# Shaping a minibinder for a BrnT family toxin

The target is a bacterial toxin of the BrnT family: MDYEWDPRKAAHNLSKHGVDFADAVVALEDENALTIEDRDSGELRFKTLGMGPYLKVLYVVHAERGNNRIRIISARRATRREIRQYYQGLDHHG

The starting design is an 89-residue helical minibinder: MSPIEEFAEELRRRIRENPARVSMKIFRIALRNAKRIKEVDEEEGREYLRVLIEVLREFIEKARRSGGDVEEKLREASEIEREAREALR

Predicted complex (target, then binder):
Amino acid sequence: MDYEWDPRKAAHNLSKHGVDFADAVVALEDENALTIEDRDSGELRFKTLGMGPYLKVLYVVHAERGNNRIRIISARRATRREIRQYYQGLDHHG
Amino acid sequence: MSPIEEFAEELRRRIRENPARVSMKIFRIALRNAKRIKEVDEEEGREYLRVLIEVLREFIEKARRSGGDVEEKLREASEIEREAREALR
């Protein structure tokens, strides 16, 4: 799996949300992550809740570019409600 | 609130509600995460391990008193606690 991003967007995301896109990769590789399709854009995008470094649950917006390429668009820390959703997924096995 | 505090708060809430539903996966994830942290920042990794041990002990105590079907979870939680303490040494 290859990850890519626009360096200017990565710098903006780090300034705005305090999240490095390299950490977002960790969350995307979480085998217990919750991923849904984002149908609100003209581009096919996905939203992933996954465990990042330092036990940070992250919310990552990404697109698939084919040939096992993923483009990271934005990343932020999950809200409390999103953290609970992640943990509920584990509880169901879970 | 810091990420380790959010982890502990959420786990404690779930333990209070029903320890029999708590997945052992989250404790394994936390142990792996804490060990990786320790590799790059020993003091921070040790703090994560201490909090993990604390929550594991709370799980074990609550689960023992629960009367639910938790024996396999108790064995696994005790093993994770042992591994966490080994990582602290």
């Amino acid at each position: 799996m290859d990850y890519e991003w626009d360096p200017r967007k990565a710098a903006h995301n780090l300034s705005k949300h305090g999240v490095d896109f390299a950490d977002a990769v960790v969350a995307l590789e979480d085998e217990n992550a919750l991923t849904i399709e984002d149908r609100d854009s003209g581009e096919l995008r996905f939203k992933t809740l996954g465990m990042g470094p330092y036990l940070k649950v992250l919310y990552v917006v990404h697109a698939e570019r084919g040939n096992n390429r993923i483009r990271i668009i934005s990343a932020r820390r999950a809200t409390r409600r999103e953290i609970r959703q992640y943990y509920q997924g584990l509880d169901h096995h879970g | 609130m810091s990420p380790i505090e959010e982890f502990a708060e959420e786990l404690r809430r779930r333990i209070r509600e029903n320890p029999a539903r708590v997945s052992m996966k989250i404790f394994r994830i936390a142990l792996r995460n804490a060990k990786r942290i320790k590799e790059v920042d020993e003091e921070e990794g040790r703090e994560y391990l201490r909090v993990l041990i604390e929550v594991l002990r709370e799980f074990i105590e609550k689960a023992r008193r629960s009367g639910g079907d938790v024996e396999e979870k108790l064995r696994e939680a005790s093993e994770i606690e042992r591994e966490a303490r080994e990582a602290l040494r």

The site on the target joins a strand-and-loop stretch, Met51 to Lys56, with a largely helical region from Arg77 to His93. Every structure and outcome here comes from computation, and none has been checked by experiment.

Each mutant is made from, and compared with, the parent, meaning the best design so far. Replacements are always in the binder.

## Target Tyr54 and the charged patch

Problem: Ile37, in binder helix 2, rests against target Tyr54. How does p.Ile37Tyr change binding?

Solution: It sharply erodes predicted binding. No reliable pose emerges, so crowding by the larger ring is only a guess.

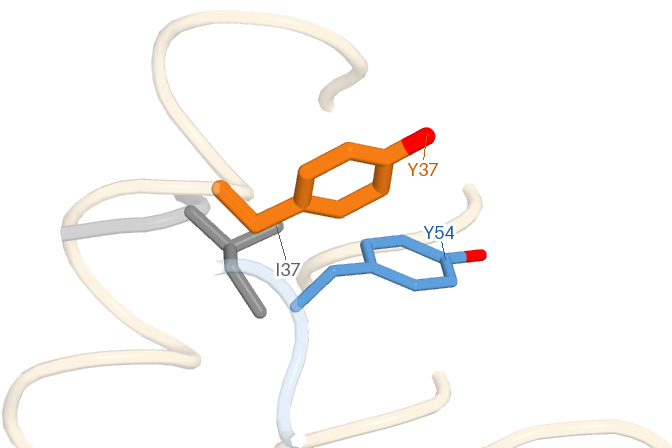
Replacement p.Ile37Tyr beside target Tyr54, with the old side chain gray, the new one orange and the target blue. In every panel, a dashed line is a polar contact in that particular model; the discussion ignores those that don't recur across predictions.

Problem: Glu6, in binder helix 1, forms a salt bridge with target Arg77. What does p.Glu6Asp mean for target engagement?

Solution: Much weaker engagement is predicted. The binder's placement becomes uncertain; aspartate keeps the charge but may lack the reach.

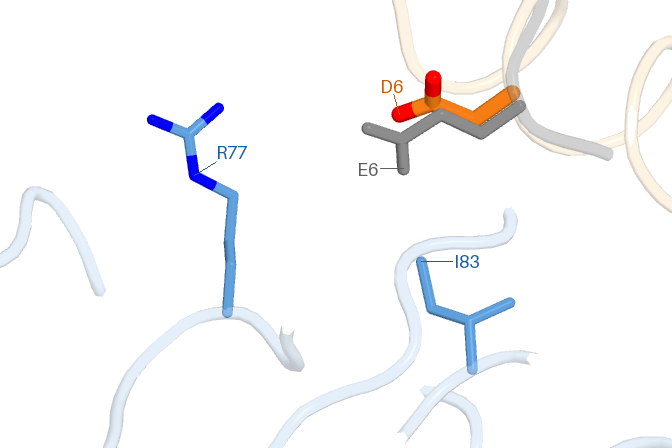
Replacement p.Glu6Asp with target Arg77 and Ile83.

Problem: In binder helix 1, Pro3 meets target Lys56 and Arg77, while Glu10 pairs with target Arg84 and touches Tyr87. Binder Arg14 pairs with target Asp91, contacts Tyr87 and Gln88, and hydrogen-bonds to the Arg84 backbone. Is combining p.Pro3Leu, p.Glu10Asp and p.Arg14Glu deleterious?

Solution: Yes, severely so in the prediction, which settles on no pose. Reversing a charge beside target Asp91 could cause repulsion, but no single replacement can be blamed.

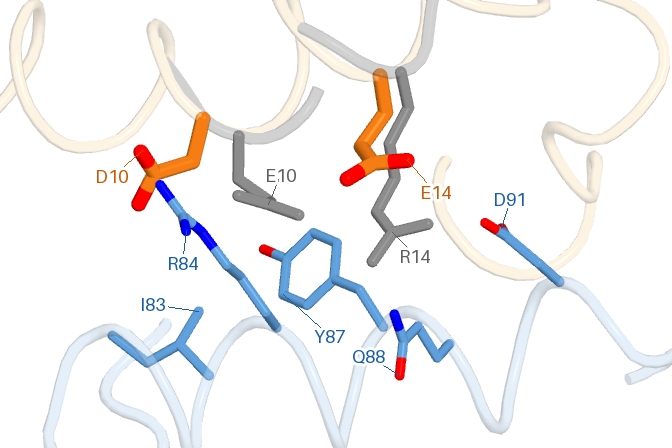
Replacements p.Arg14Glu and p.Glu10Asp, laid onto the parent's pose, with target Arg84, Tyr87 and Asp91.

## Binder helix 2 and its neighbours

Problem: In binder helix 2, Met24 has no stable partner, Ile26 lies against target Tyr87 and Leu90, and binder Asn33 hydrogen-bonds to the backbone of target Tyr54 and Leu55. Do p.Met24Val, p.Ile26Leu and p.Asn33Phe together weaken or strengthen binding?

Solution: They weaken modelled binding. Binder Val24 stays unengaged, Leu26 keeps the same partners, and Lys25 loses target His93. The phenylalanine touches target Val26, Met51, Gly52, Pro53 and Leu55 but cannot make the amide's hydrogen bonds. That may be costly, though the replacements are not separated here.

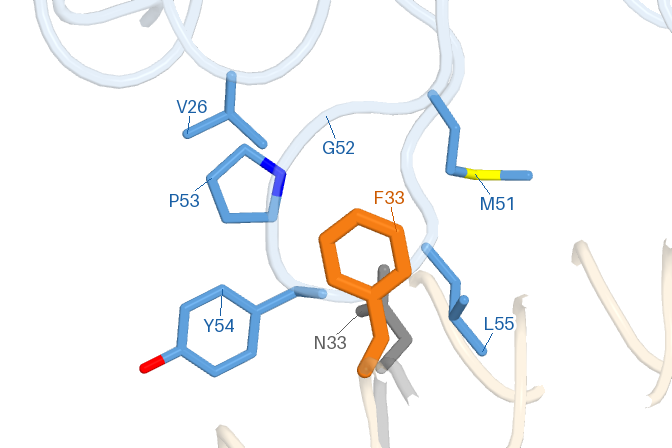
Replacement p.Asn33Phe with target Val26 and Met51 through Leu55.

Problem: Binder Ile29 nestles against target Met51 and Leu90. How does p.Ile29Val change binding?

Solution: It erodes predicted binding and leaves the pose in doubt. One carbon smaller, valine may fill this hydrophobic space less well.

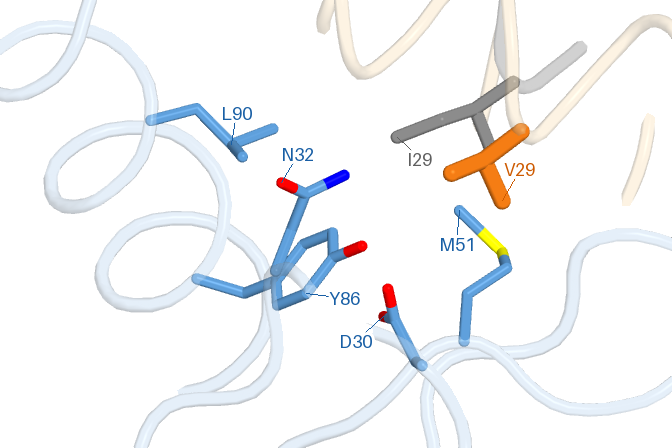
Replacement p.Ile29Val with target Met51, Tyr86 and Leu90.

Problem: Ser23, in the binder loop before helix 2, touches target Leu90 and hydrogen-bonds to its backbone. What follows for engagement from p.Ser23Arg?

Solution: Far weaker engagement is expected. There is no trustworthy pose to inspect, but long arginine plausibly cannot reproduce serine's close approach.

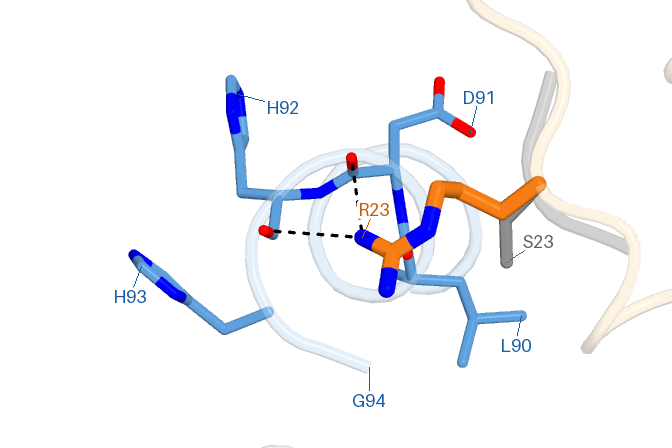
Replacement p.Ser23Arg with target Leu90 through Gly94.

Problem: Val40, in binder helix 2, only grazes target Tyr54. Is p.Val40Lys deleterious?

Solution: No, it is predicted to be advantageous, and this mutant becomes the parent. The lysine makes no lasting target contact, so contacts do not explain the gain.

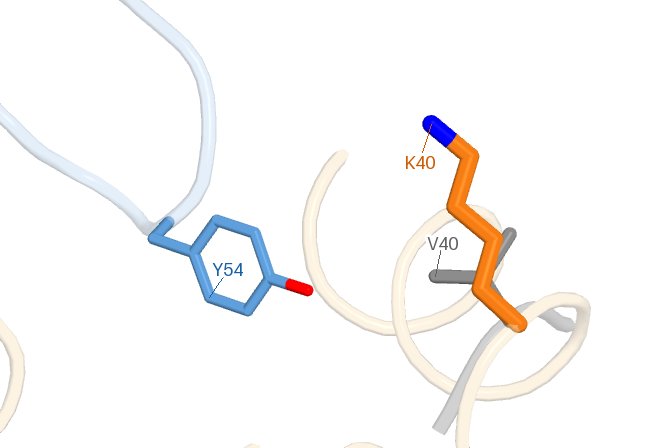
Replacement p.Val40Lys with target Tyr54.

Problem: Ile60, in binder helix 3, lies away from the target. Does p.Ile60Met weaken or strengthen binding?

Solution: Neither; computed binding is about steady, and the parent stays. Binder Glu10 gains packing against target Arg84, but the methionine remains off the interface, probably explaining the indifference.

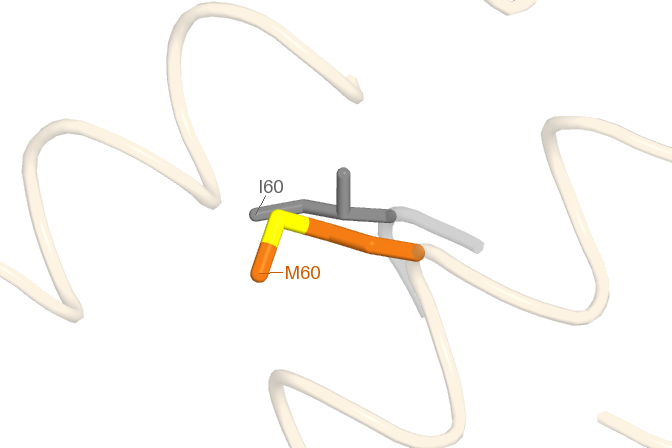
Replacement p.Ile60Met, with no target residue near enough to draw.

## The charged face of binder helix 1

Problem: Binder Glu6 and Arg14 form salt bridges with target Arg77 and Asp91 respectively, and binder loop residue Arg21 brushes that same aspartate. How do p.Glu6Pro, p.Arg14Glu and p.Arg21Gln together change binding?

Solution: They greatly erode predicted binding, and the pose shifts. The proline skims target Tyr54 and Lys56, while the other two new residues find no stable partner. Contacts appear with target Glu31, Asn32 and Ile83, but binder Glu10 and Leu11 leave target Tyr87. Lost salt bridges and a helix-straining proline could both contribute.

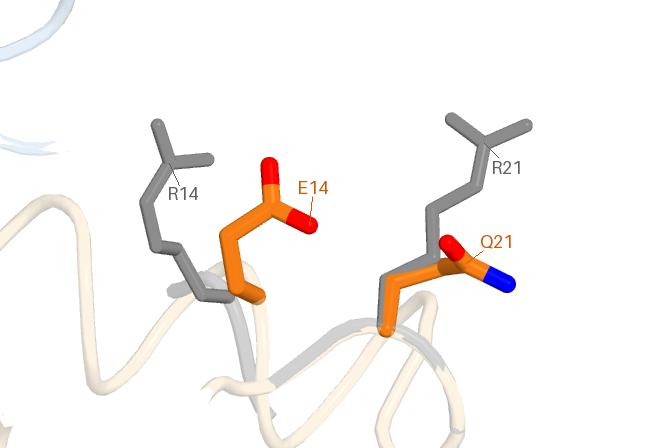
Replacements p.Arg14Glu and p.Arg21Gln, with the parent laid onto the new pose and no target residue near enough to draw.

Problem: Binder Glu10 pairs with target Arg84 and leans on Tyr87. What is the consequence of p.Glu10Asn for engagement?

Solution: Much weaker engagement is predicted. Asparagine still touches target Tyr87, but the salt bridge disappears, as does binder Arg14's hydrogen bond to the target Arg84 backbone. Glutamate's charge and length probably help seat this helix.

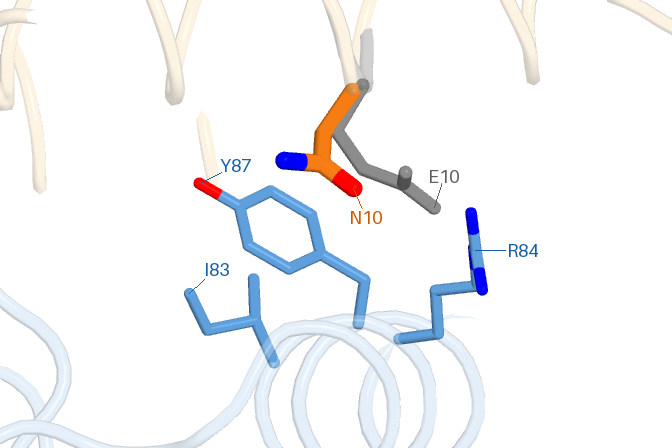
Replacement p.Glu10Asn with target Ile83, Arg84 and Tyr87.

## Around target Tyr87 and Tyr54

Problem: Binder Ile26 sits against target Tyr87 and Leu90. Is p.Ile26Met deleterious?

Solution: Yes, modelled binding suffers badly. Methionine keeps both partners, yet binder Leu11 loses target Tyr87, and binder Ser23 and Asn33 lose hydrogen bonds to target Asp91 and Gly52 respectively. Isoleucine's compact shape may position the surrounding interface.

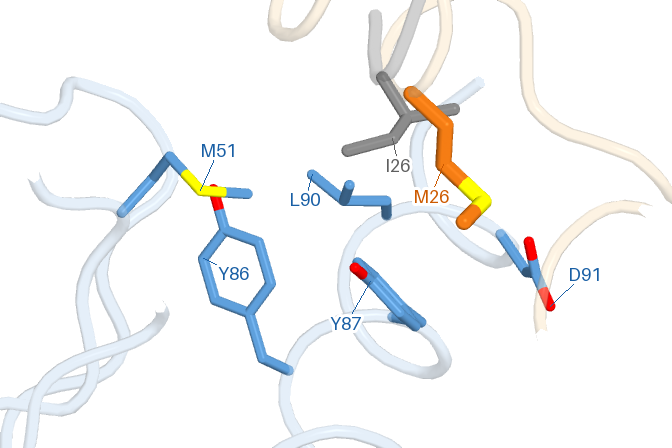
Replacement p.Ile26Met with target Tyr87, Leu90 and Asp91.

Problem: Binder Ile37 contacts target Tyr54. Does p.Ile37Val weaken or strengthen binding?

Solution: It weakens predicted binding. Valine retains the contact and binder Glu10 and Asn33 gain packing, but binder Ser23 loses its backbone hydrogen bond to target Asp91. With tyrosine also faring poorly, isoleucine seems a close match in size.

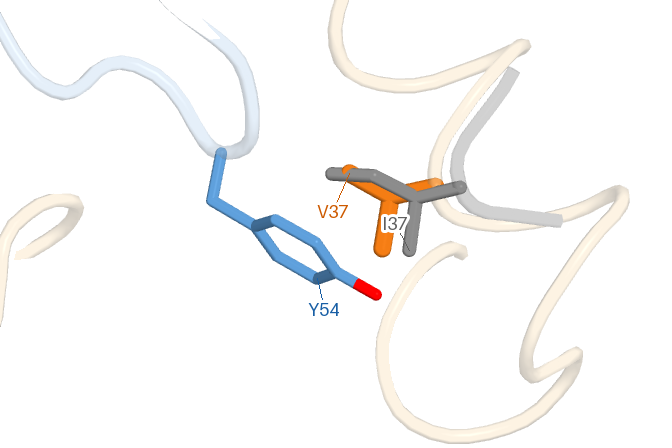
Replacement p.Ile37Val with target Tyr54.

Problem: Binder Arg13 lies near the similarly charged target Arg84, while Glu61 and Ser66 in binder helix 3 have no regular target partners. How do p.Arg13Phe, p.Glu61Arg and p.Ser66Ala together change binding?

Solution: They leave computed binding about as is and are not kept. None of the new side chains holds a target contact, and removing the like-charge pairing brings no evident net benefit.

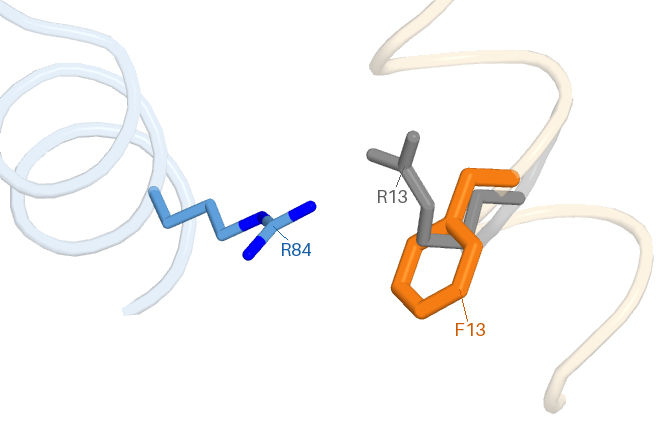
Replacement p.Arg13Phe with target Arg84.

Problem: Return to binder Ile26, against target Tyr87 and Leu90. What does p.Ile26Leu alone do to engagement?

Solution: Far weaker engagement is expected. Like methionine, leucine keeps both partners while binder Leu11 loses target Tyr87. This suggests that isoleucine's branching next to the backbone matters beyond its hydrophobicity.

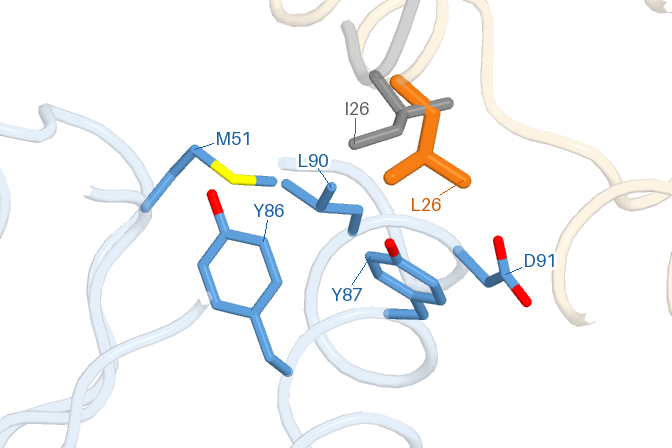
Replacement p.Ile26Leu with target Met51, Tyr87 and Leu90.

## The target's Gly52–Leu55 stretch and Arg84

Problem: In the parent, binder Asn33 hydrogen-bonds to the backbone of target Gly52, Tyr54 and Leu55, and also rests on that leucine. Is p.Asn33Gln deleterious?

Solution: No, the prediction finds it advantageous, and it is carried forward. Glutamine keeps those contacts and adds target Pro53. Binder Glu10 gains packing against target Arg84, although binder Ile29 loses target Met51. The extra methylene apparently adds packing while preserving the amide's hydrogen bonds, which phenylalanine cannot do.

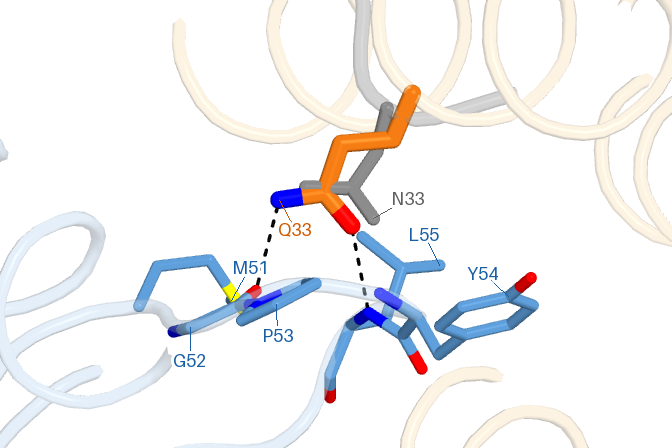
Replacement p.Asn33Gln with target Met51 through Leu55.

Problem: Binder Ile4 grazes target Leu55, binder Arg13 faces target Arg84, and Glu44 in binder helix 3 lies against target Tyr54. Do p.Ile4Leu, p.Arg13Phe and p.Glu44Met together weaken or strengthen binding?

Solution: They strengthen predicted binding, and all three enter the parent. The leucine's contact remains slight, the phenylalanine now lies along target Arg84, and the methionine keeps target Tyr54. Binder Glu6 gains target Ile83, while binder Arg14 nears the positive charge of target Arg84. Added nonpolar packing may help, but no replacement earns the credit alone, and p.Arg13Phe also appears in a neutral mutant.

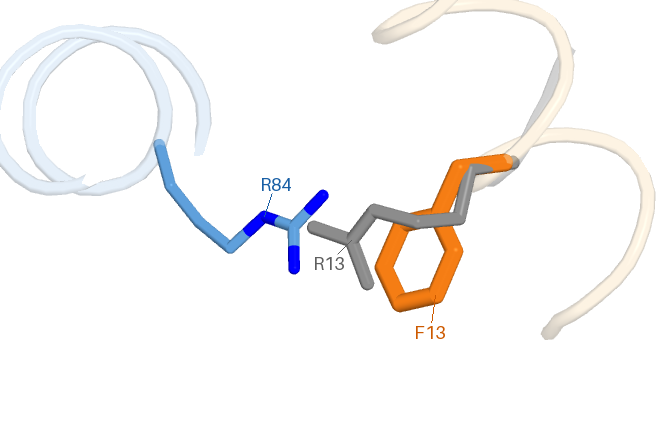
Replacement p.Arg13Phe with target Arg84.

Problem: Binder Phe13 rests on target Arg84, and binder loop residue Val22 brushes target Asp91. Binder Tyr48, in helix 3, contacts target Tyr54 and Leu55 and hydrogen-bonds to the former's backbone. What do p.Phe13Glu, p.Val22Thr and p.Tyr48Leu together mean for engagement?

Solution: Much weaker engagement is predicted, so the parent stays. The new residues only skim target Arg80, Asp91 and Leu55 respectively, and binder Glu6 loses target Ile83. Binder Ser23 and Lys25 gain hydrogen bonds, but losing both aromatic rings and the tyrosine hydroxyl plausibly outweighs them. Each replacement's share is unknown.

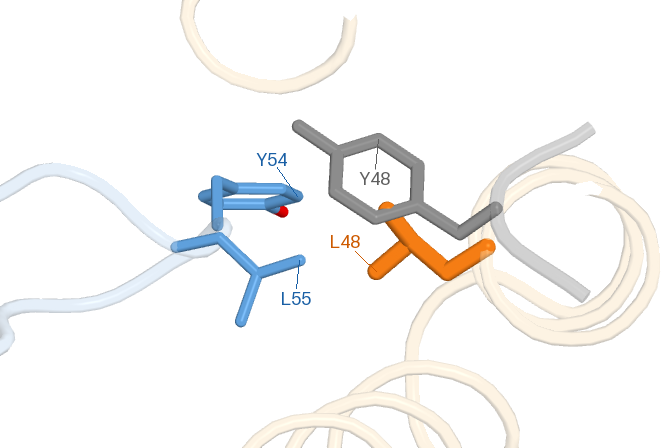
Replacement p.Tyr48Leu with target Tyr54 and Leu55.

## The whole interface

The best design carries p.Ile4Leu, p.Arg13Phe, p.Asn33Gln, p.Val40Lys and p.Glu44Met. Its interface is confidently modelled and predicted to be far better than the starting one.

Its sequence is: MSPLEEFAEELRFRIRENPARVSMKIFRIALRQAKRIKEKDEEMGREYLRVLIEVLREFIEKARRSGGDVEEKLREASEIEREAREALR

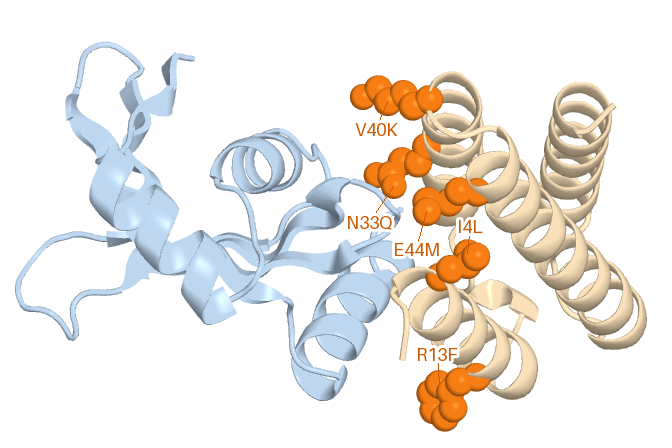
The final complex, with the target pale blue, the binder pale orange and side chains that differ from the start as orange spheres.

What does this target want? Along binder helix 1, the predictions favor complementary charges with long reach: Glu6, Glu10 and Arg14 opposite target Arg77, Arg84 and Asp91. Near target Leu90, they favor a small serine at binder position 23 and isoleucine at 26 and 29.

At the target's Gly52–Leu55 stretch, they favor side chains that both pack and hydrogen-bond to backbone, as binder Gln33 and Tyr48 do, with binder Ile37 against target Tyr54. Binder Lys40 helps without a clear contact, while support for binder Leu4, Phe13, Arg14, Met44 and Tyr48 comes only from combined replacements.

The predictions argue against shortening or removing the salt-bridging side chains, placing a long residue at binder position 23, and treating hydrophobic residues as interchangeable where isoleucine meets the target.